Binder mutations against a bacterial DUF2958 domain-containing protein

Target sequence: MCRLMTPRLEEALKDYPLYSQDGKGKEAVCRTIFAFGAVRWFILEGEKEGNDAILYGIVVGLAEDEYGYISLNELSEVELDFTAQGLGKLQVRQQENFTPTPLKNLQDFRLQQFLARFEH

Starting minibinder: SEELQRRIAARAEAALGSVPESTLRAAFARLERRILPRRMGPDEPVEEALSKRGLDYEEGFQDFLDIVREMLEEARYALQ

Co-folded model of the target and the binder:
């Protein structure tokens, strides 16, 4: 299992398999957040698939903000190694101390701009 | 202070410069492929995928480098 498949992630996604929050829009509950610097993945749903997990959520902070499906194994492989420079490894990490929160209530400016594009 | 911030930024830039550009471009491609798996073929170059969407590859790579630079600045600050 990859480094991002933890009991904390499994608990966050319990009862939230793929498609379980269809149609909720901004009322959908963000179960957890992954981050790589300013890039953030707001995770809504996920389920195990073989030795991987497939997640669904919103990514913001790079080329385009969008909904997408994400392989957990592939997300875990994003790495830049600066250990020789005394700065450790830059990796995607799950945000600590996050409480599941409806998308509309998250205090992330870029996420709220993205969600506003779907309002009437 | 301003001097401390300049030193942190300069050392982050030096660390970034110590990594081959090809390694940085590979990391950028890996990150983009994770964001865009449904919109890219398994062997499709990221440059082509971004171009199809009207996005400039070199601009995207510079944005990625800015992200890495900020992460390196935060990492150094936290280790001090």
């Amino acid at each position: 299992m990859c480094r991002l498949m933890t009991p904390r992630l499994e608990e966050a996604l319990k009862d939230y398999p793929l498609y379980s929050q269809d149609g909720k829009g901004k009322e959908a509950v963000c179960r957890t957040i992954f981050a790589f610097g300013a890039v953030r993945w707001f995770i809504l749903e996920g389920e195990k698939e073989g030795n991987d997990a497939i997640l669904y959520g919103i990514v913001v902070g790079l080329a385009e903000d969008e909904y997408g499906y994400i392989s957990l194994n592939e997300l875990s492989e994003v790495e830049l190694d600066f250990t020789a420079q005394g700065l450790g490894k830059l990796q995607v990490r799950q945000q600590e101390n996050f409480t599941p929160t409806p998308l509309k209530n998250l205090q992330d400016f870029r996420l709220q701009q993205f969600l506003a594009r779907f309002e009437h | 202070s301003e001097e401390l911030q300049r030193r942190i930024a300069a050392r982050a830039e030096a660390a970034l410069g110590s990594v081959p550009e090809s390694t940085l471009r590979a990391a950028f491609a890996r990150l983009e492929r994770r964001i865009l798996p449904r919109r890219m073929g398994p062997d499709e170059p990221v440059e082509e995928a971004l171009s199809k969407r009207g996005l400039d590859y070199e601009e995207g790579f510079q944005d990625f480098l800015d992200i890495v630079r900020e992460m390196l600045e935060e990492a150094r600050y936290a280790l001090q």

All structures and binding effects here are computed, not measured, and may be mistaken.

1. Q: What does L31P do in helix 2 of the starting binder? A: It is predicted to weaken binding. L31 nestles among target F36, W41, L62 and V78, whereas proline only grazes target E74, and the binder shifts position. Proline probably both vacates a hydrophobic patch and disturbs the helix. The start remains the running best.

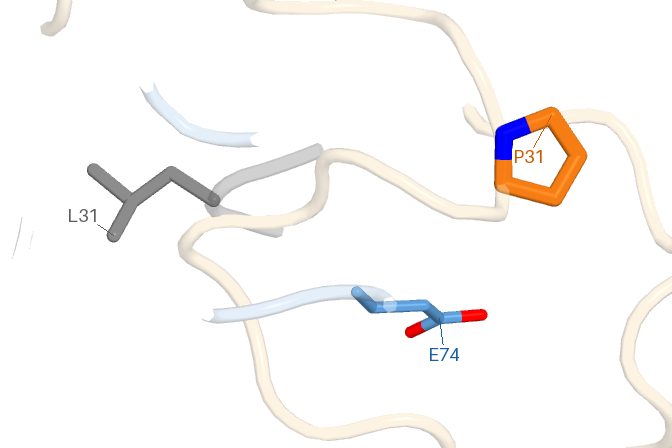
L31P near target E74, with the old binder overlaid on the new pose, the old side chain gray, the new one orange and target residues blue. Dashes in these pictures mark polar contacts in a single prediction; only those that persist from model to model count as bonds in the text.

2. Q: How do L16F in helix 1 and L72A in helix 4 fare together? A: Predicted affinity decreases. F16 rests against target F82, which leucine only brushed, but A72 gives up most of leucine's packing with target F82, L87 and L90. Binder S18 also loses its hydrogen bond to target Q85. Neither mutation can be blamed alone.

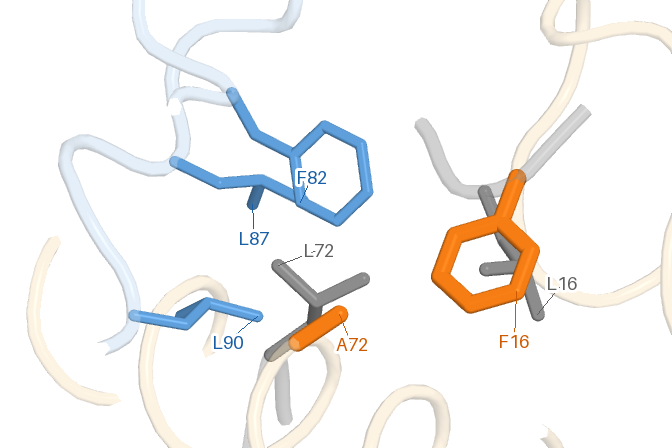
L72A and L16F with target F82, L87 and L90.

3. Q: What about F64I with M71F, both in helix 4? A: The calculation strongly disfavors this candidate. Originally, M71 lies against target F36, G37 and L90, while F64 skims target F36 and L80. The mutant cannot be placed reliably, so its contacts are unknown. A rigid ring may fit poorly where flexible methionine sat, but either mutation could be responsible.

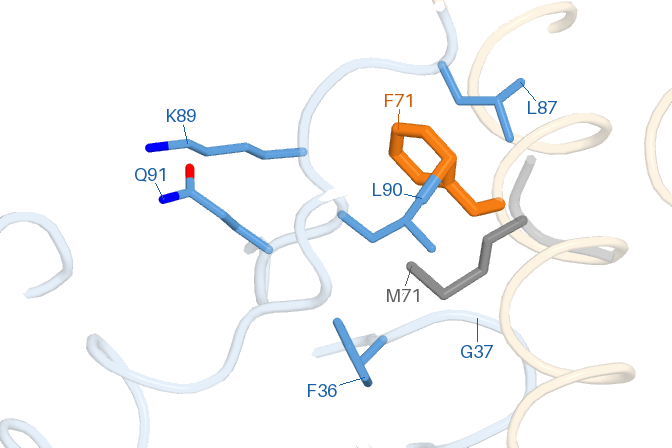
M71F with target residues including F36, G37 and L90.

4. Q: What happens with R76V, near the end of helix 4? A: It is predicted to stabilize the complex greatly and becomes the running best. Valine meets target L87, as arginine did, and binder A75 now joins it there. A compact, uncharged side chain plausibly suits this hydrophobic loop residue better than a long, charged one.

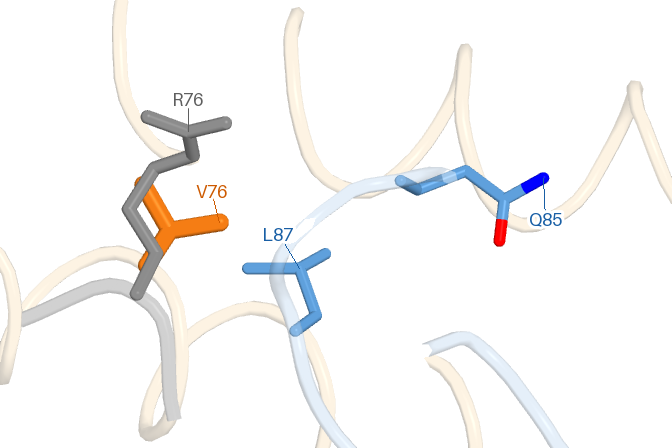
R76V beside target Q85 and L87.

5. Q: With R76V carried forward, what does L36E do in the loop after helix 2? A: It is predicted to be harmful. Leucine lightly touched target E66, and glutamate finds no lasting partner. Binder E32 now approaches the like-charged target E66, while binder I35 and V68 lose their packing with target V59 and F82, respectively. Extra negative charge may be unwelcome beside this acidic region.

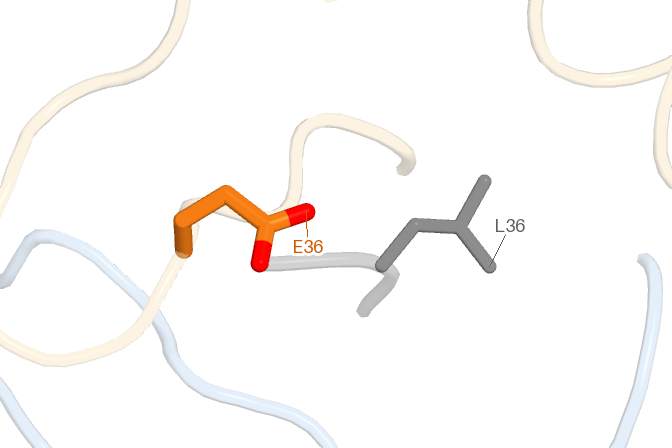
L36E with the old binder overlaid on the new pose and no target residue near enough to draw.

6. Q: Does L16M in helix 1 make a difference? A: Predicted affinity is about unchanged, and the mutation is not kept. Methionine, like leucine, only brushes target F82, suggesting that either serves at this peripheral position.

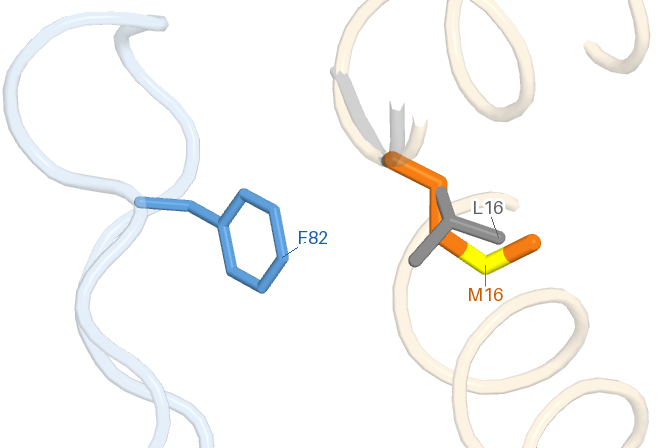
L16M next to target F82.

7. Q: What is the effect of R30A in helix 2? A: It is predicted to be harmless, and the running best stands. Arginine's salt bridge to target E77 disappears, and alanine makes no steady contact. The bridge apparently adds little, as is common when water competes for charged groups.

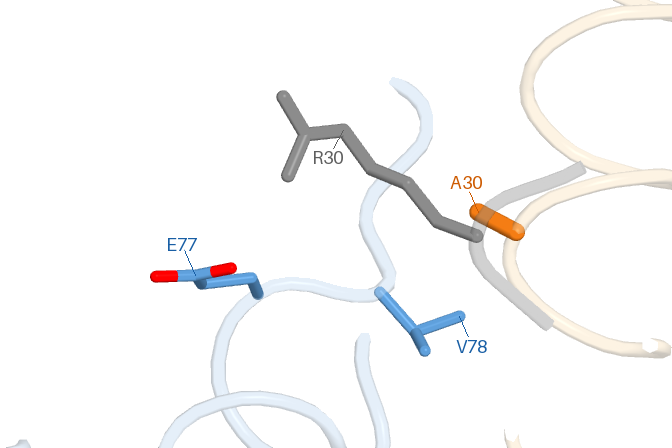
R30A with target E77 and V78.

8. Q: How does helix 4 respond to M71L plus L72M? A: The pair is predicted to destabilize the complex. L71 retains target F36 and G37, and M72 retains target F82 and L87, but neither still packs against target L90. The binder also shifts, and its A27 leaves target L80. Shape seems to matter beyond hydrophobicity, though the individual effects cannot be separated.

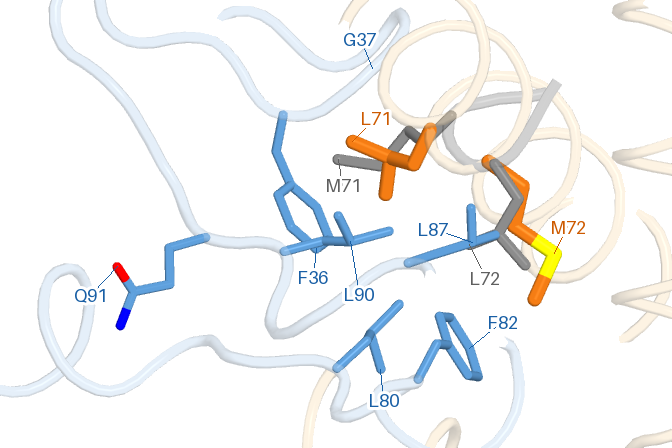
M71L and L72M with target residues including F36, G37, F82, L87 and L90.

9. Q: And L72W alone? A: Predicted affinity decreases sharply. Of leucine's partners, target F82, L87 and L90, tryptophan keeps only L87. Binder R11 and S18 also lose their hydrogen bonds to target Q85, and new contacts around the end of helix 2 do not compensate. The indole is probably too bulky for this site.

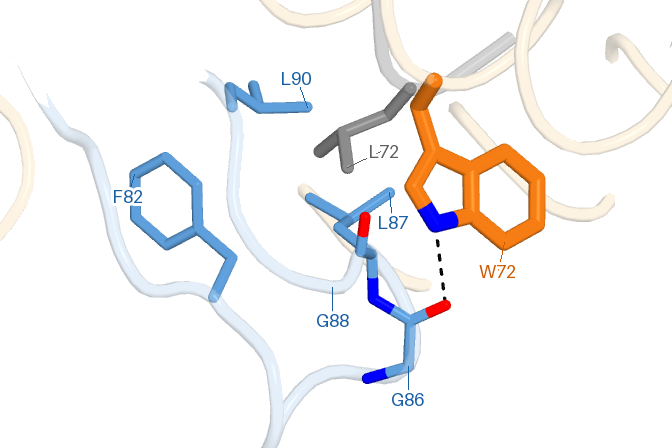
L72W beside target F82, G86, L87, G88 and L90.

10. Q: What follows from R53T in helix 3? A: The calculation is essentially indifferent, so arginine stays. Threonine gives up the salt bridges to target E64 and E66, while binder V68 gains packing with target F36. These bridges appear dispensable.

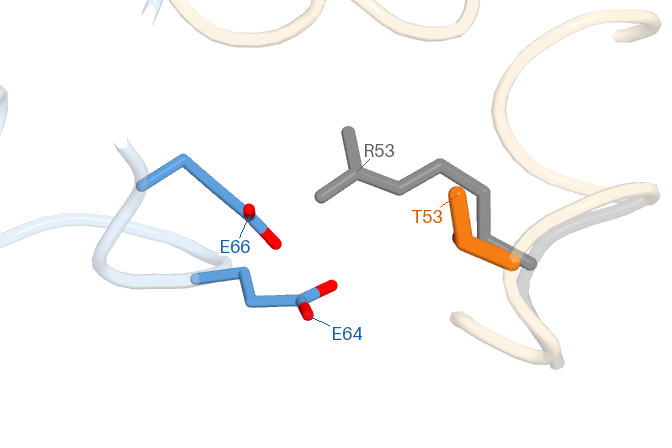
R53T with target E64 and E66.

11. Q: How does V76A in helix 4 compare with the running best? A: Predicted binding is similar, and valine is retained. Alanine hardly reaches target L87, which valine packed against. This suggests that the gain from R76V owes more to removing arginine than to valine's own contact.

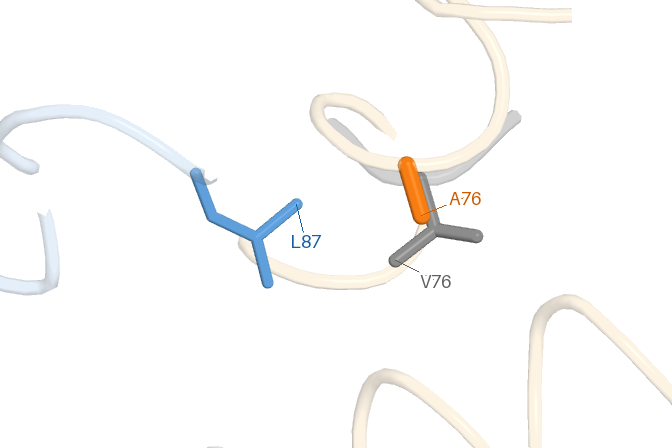
V76A near target L87.

12. Q: Does R33H in helix 2 change anything? A: It is predicted to be harmless but is not adopted. Neither side chain engages the target steadily, which probably explains the tolerance. Binder I35 loses its contact with target V59 at no evident cost.

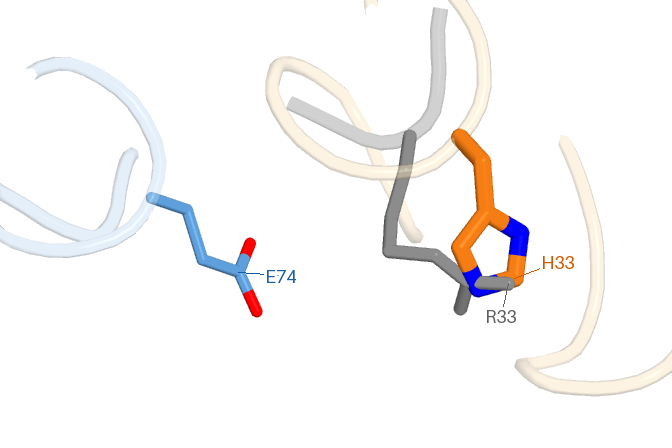
R33H with target E74.

13. Q: What does R34Y do, one position along? A: Predicted affinity stays about level, leaving the running best in place. Arginine lay against target W41 and E74, whereas tyrosine merely grazes target Y69, and binder L31 loses target F36. The contacts do not explain why these losses are tolerated.

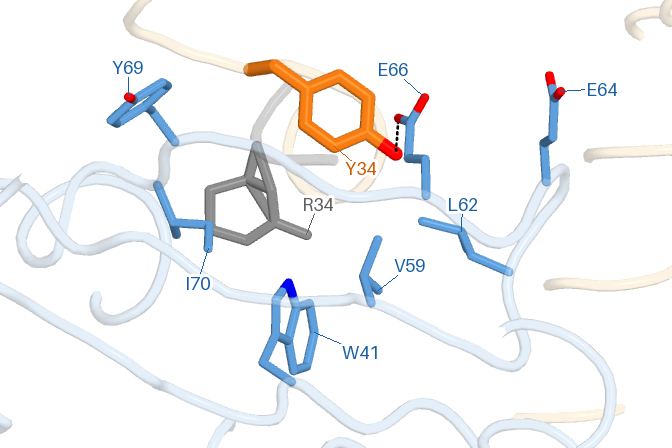
R34Y with target residues including W41, Y69 and I70.

14. Q: What about R34V at the same position? A: It is predicted to strengthen binding and joins R76V in the running best. Valine keeps target W41 and E74 and adds target L75, so a short, branched hydrophobic residue appears to suit this patch. Nearby contacts also rearrange: binder R30 trades its salt bridge with target E77 for a hydrogen bond to the backbone of target E79.

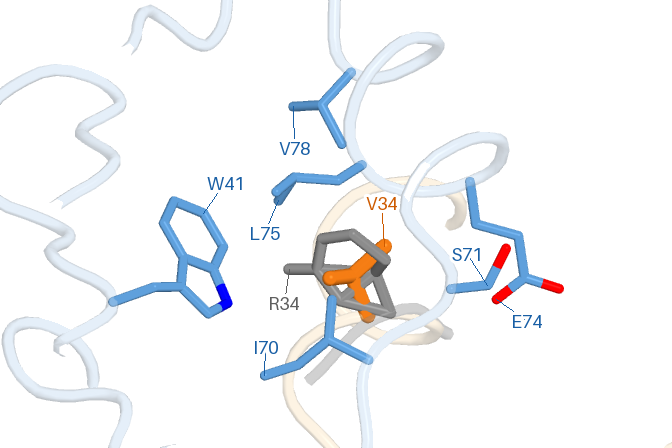
R34V among target residues including W41, E74 and L75.

15. Q: How do R30F and V34I fare together in helix 2? A: They are neither favored nor disfavored by the calculation, and are not kept. F30 replaces arginine's hydrogen bonds to the backbone of target E77 and E79 with packing against target E74, E77 and V78. I34 holds target E74 and L75 but loses target W41. Gains and losses may cancel.

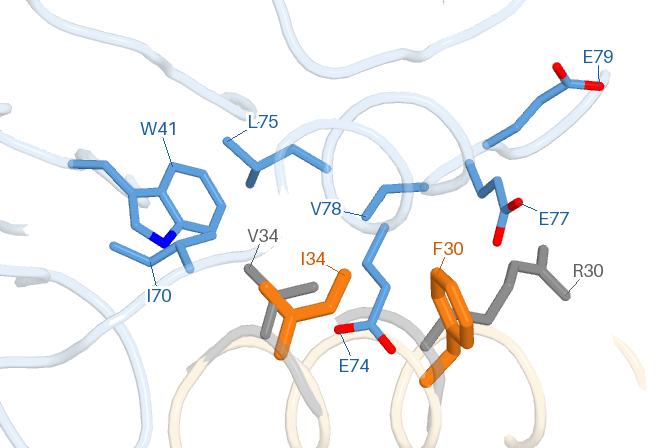
V34I and R30F with target residues including W41, E74, L75, E77 and V78.

16. Q: What results from L36F in the loop with R53Q in helix 3? A: Predicted affinity changes little, so the running best holds. Binder F36 reaches target A63 and E64, where leucine had no stable contact, while Q53 drops the salt bridge to target E66. Since R53T was tolerated too, the new aromatic contact probably adds little.

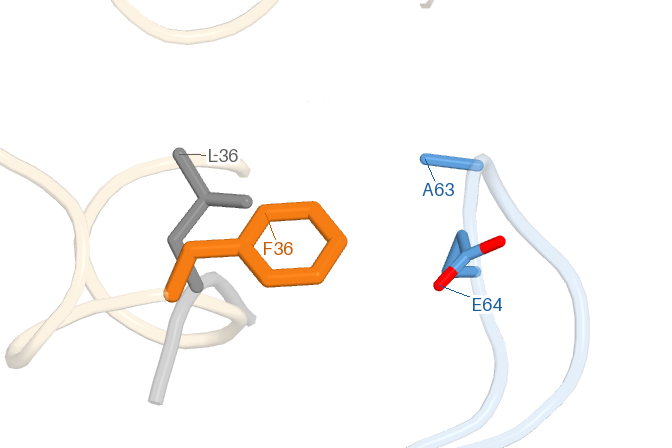
L36F beside target A63 and E64.

17. Q: What do E32I in helix 2 and G60Q in helix 4 do together? A: They are predicted to be helpful, and both enter the running best. I32 packs against target L62, which glutamate scarcely touched. Q60 hydrogen-bonds to the backbone of target A63, where glycine offered no steady contact. Better packing, less negative charge near an acidic loop and the new bond could each contribute, but neither mutation is tested alone.

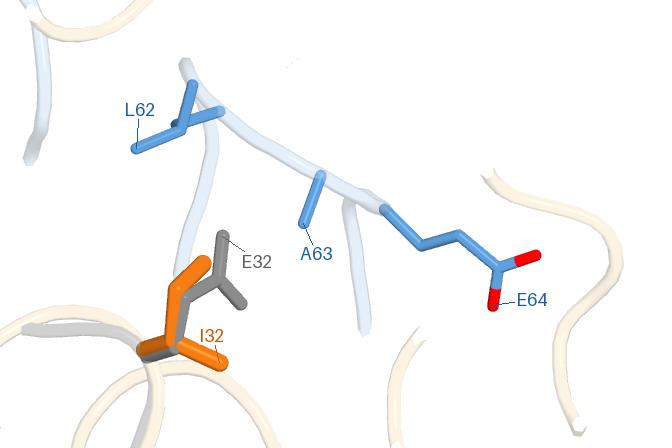
E32I with target L62, A63 and E64.

18. Q: How does the charge reversal D63R in helix 4 turn out? A: It is predicted to be harmless, with no clear gain, and is not carried forward. Aspartate and arginine both just skim target L62, so charge seems unimportant here.

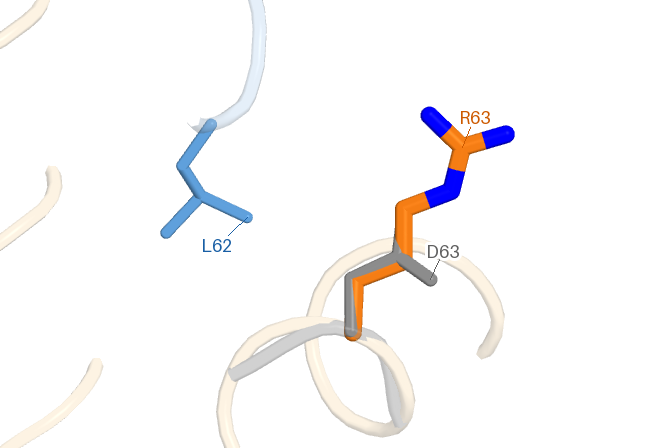
D63R next to target L62.

The best design overall is candidate 17, which carries E32I, R34V, G60Q and R76V and is predicted to bind far more strongly than the start.

Final sequence: SEELQRRIAARAEAALGSVPESTLRAAFARLIRVILPRRMGPDEPVEEALSKRGLDYEEQFQDFLDIVREMLEEAVYALQ

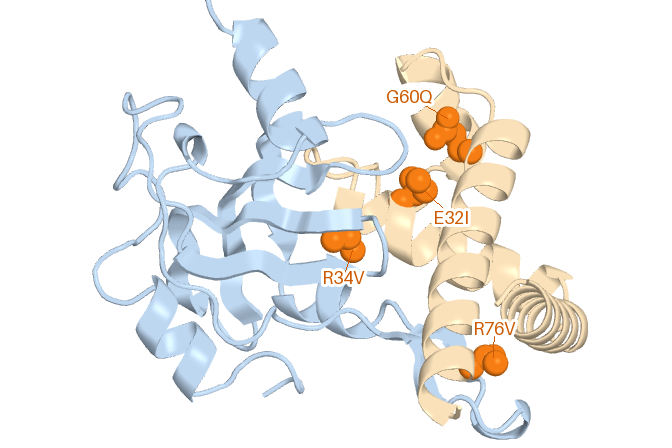
The whole final complex, with the target pale blue, the binder pale orange and side chains that differ from the start as orange spheres.

What does this target want from a binder? The predictions favor a closely fitted hydrophobic face on helices 2 and 4. On helix 2, that means leucine at 31 against target F36, W41, L62 and V78, and a compact branched residue such as valine at 34 against target W41 and L75. Isoleucine at 32 and glutamine at 60 are favored as a pair, meeting target L62 and the backbone of target A63.

On helix 4, the predictions favor methionine at 71 and leucine at 72, which together cover target F36, F82 and L90, and a small nonpolar residue at 76 beside target L87. Binder A15, V19, L24, A27 and V68 extend the packing over target L80 and F82, though no candidate varies them.

The calculation disfavors proline at 31, glutamate at 36, tryptophan at 72, arginine at 76 and every tested pair that alters 71 or 72. Salt bridges from binder positions 30 and 53 appear optional, and positions 33 and 63 tolerate the mutations tried.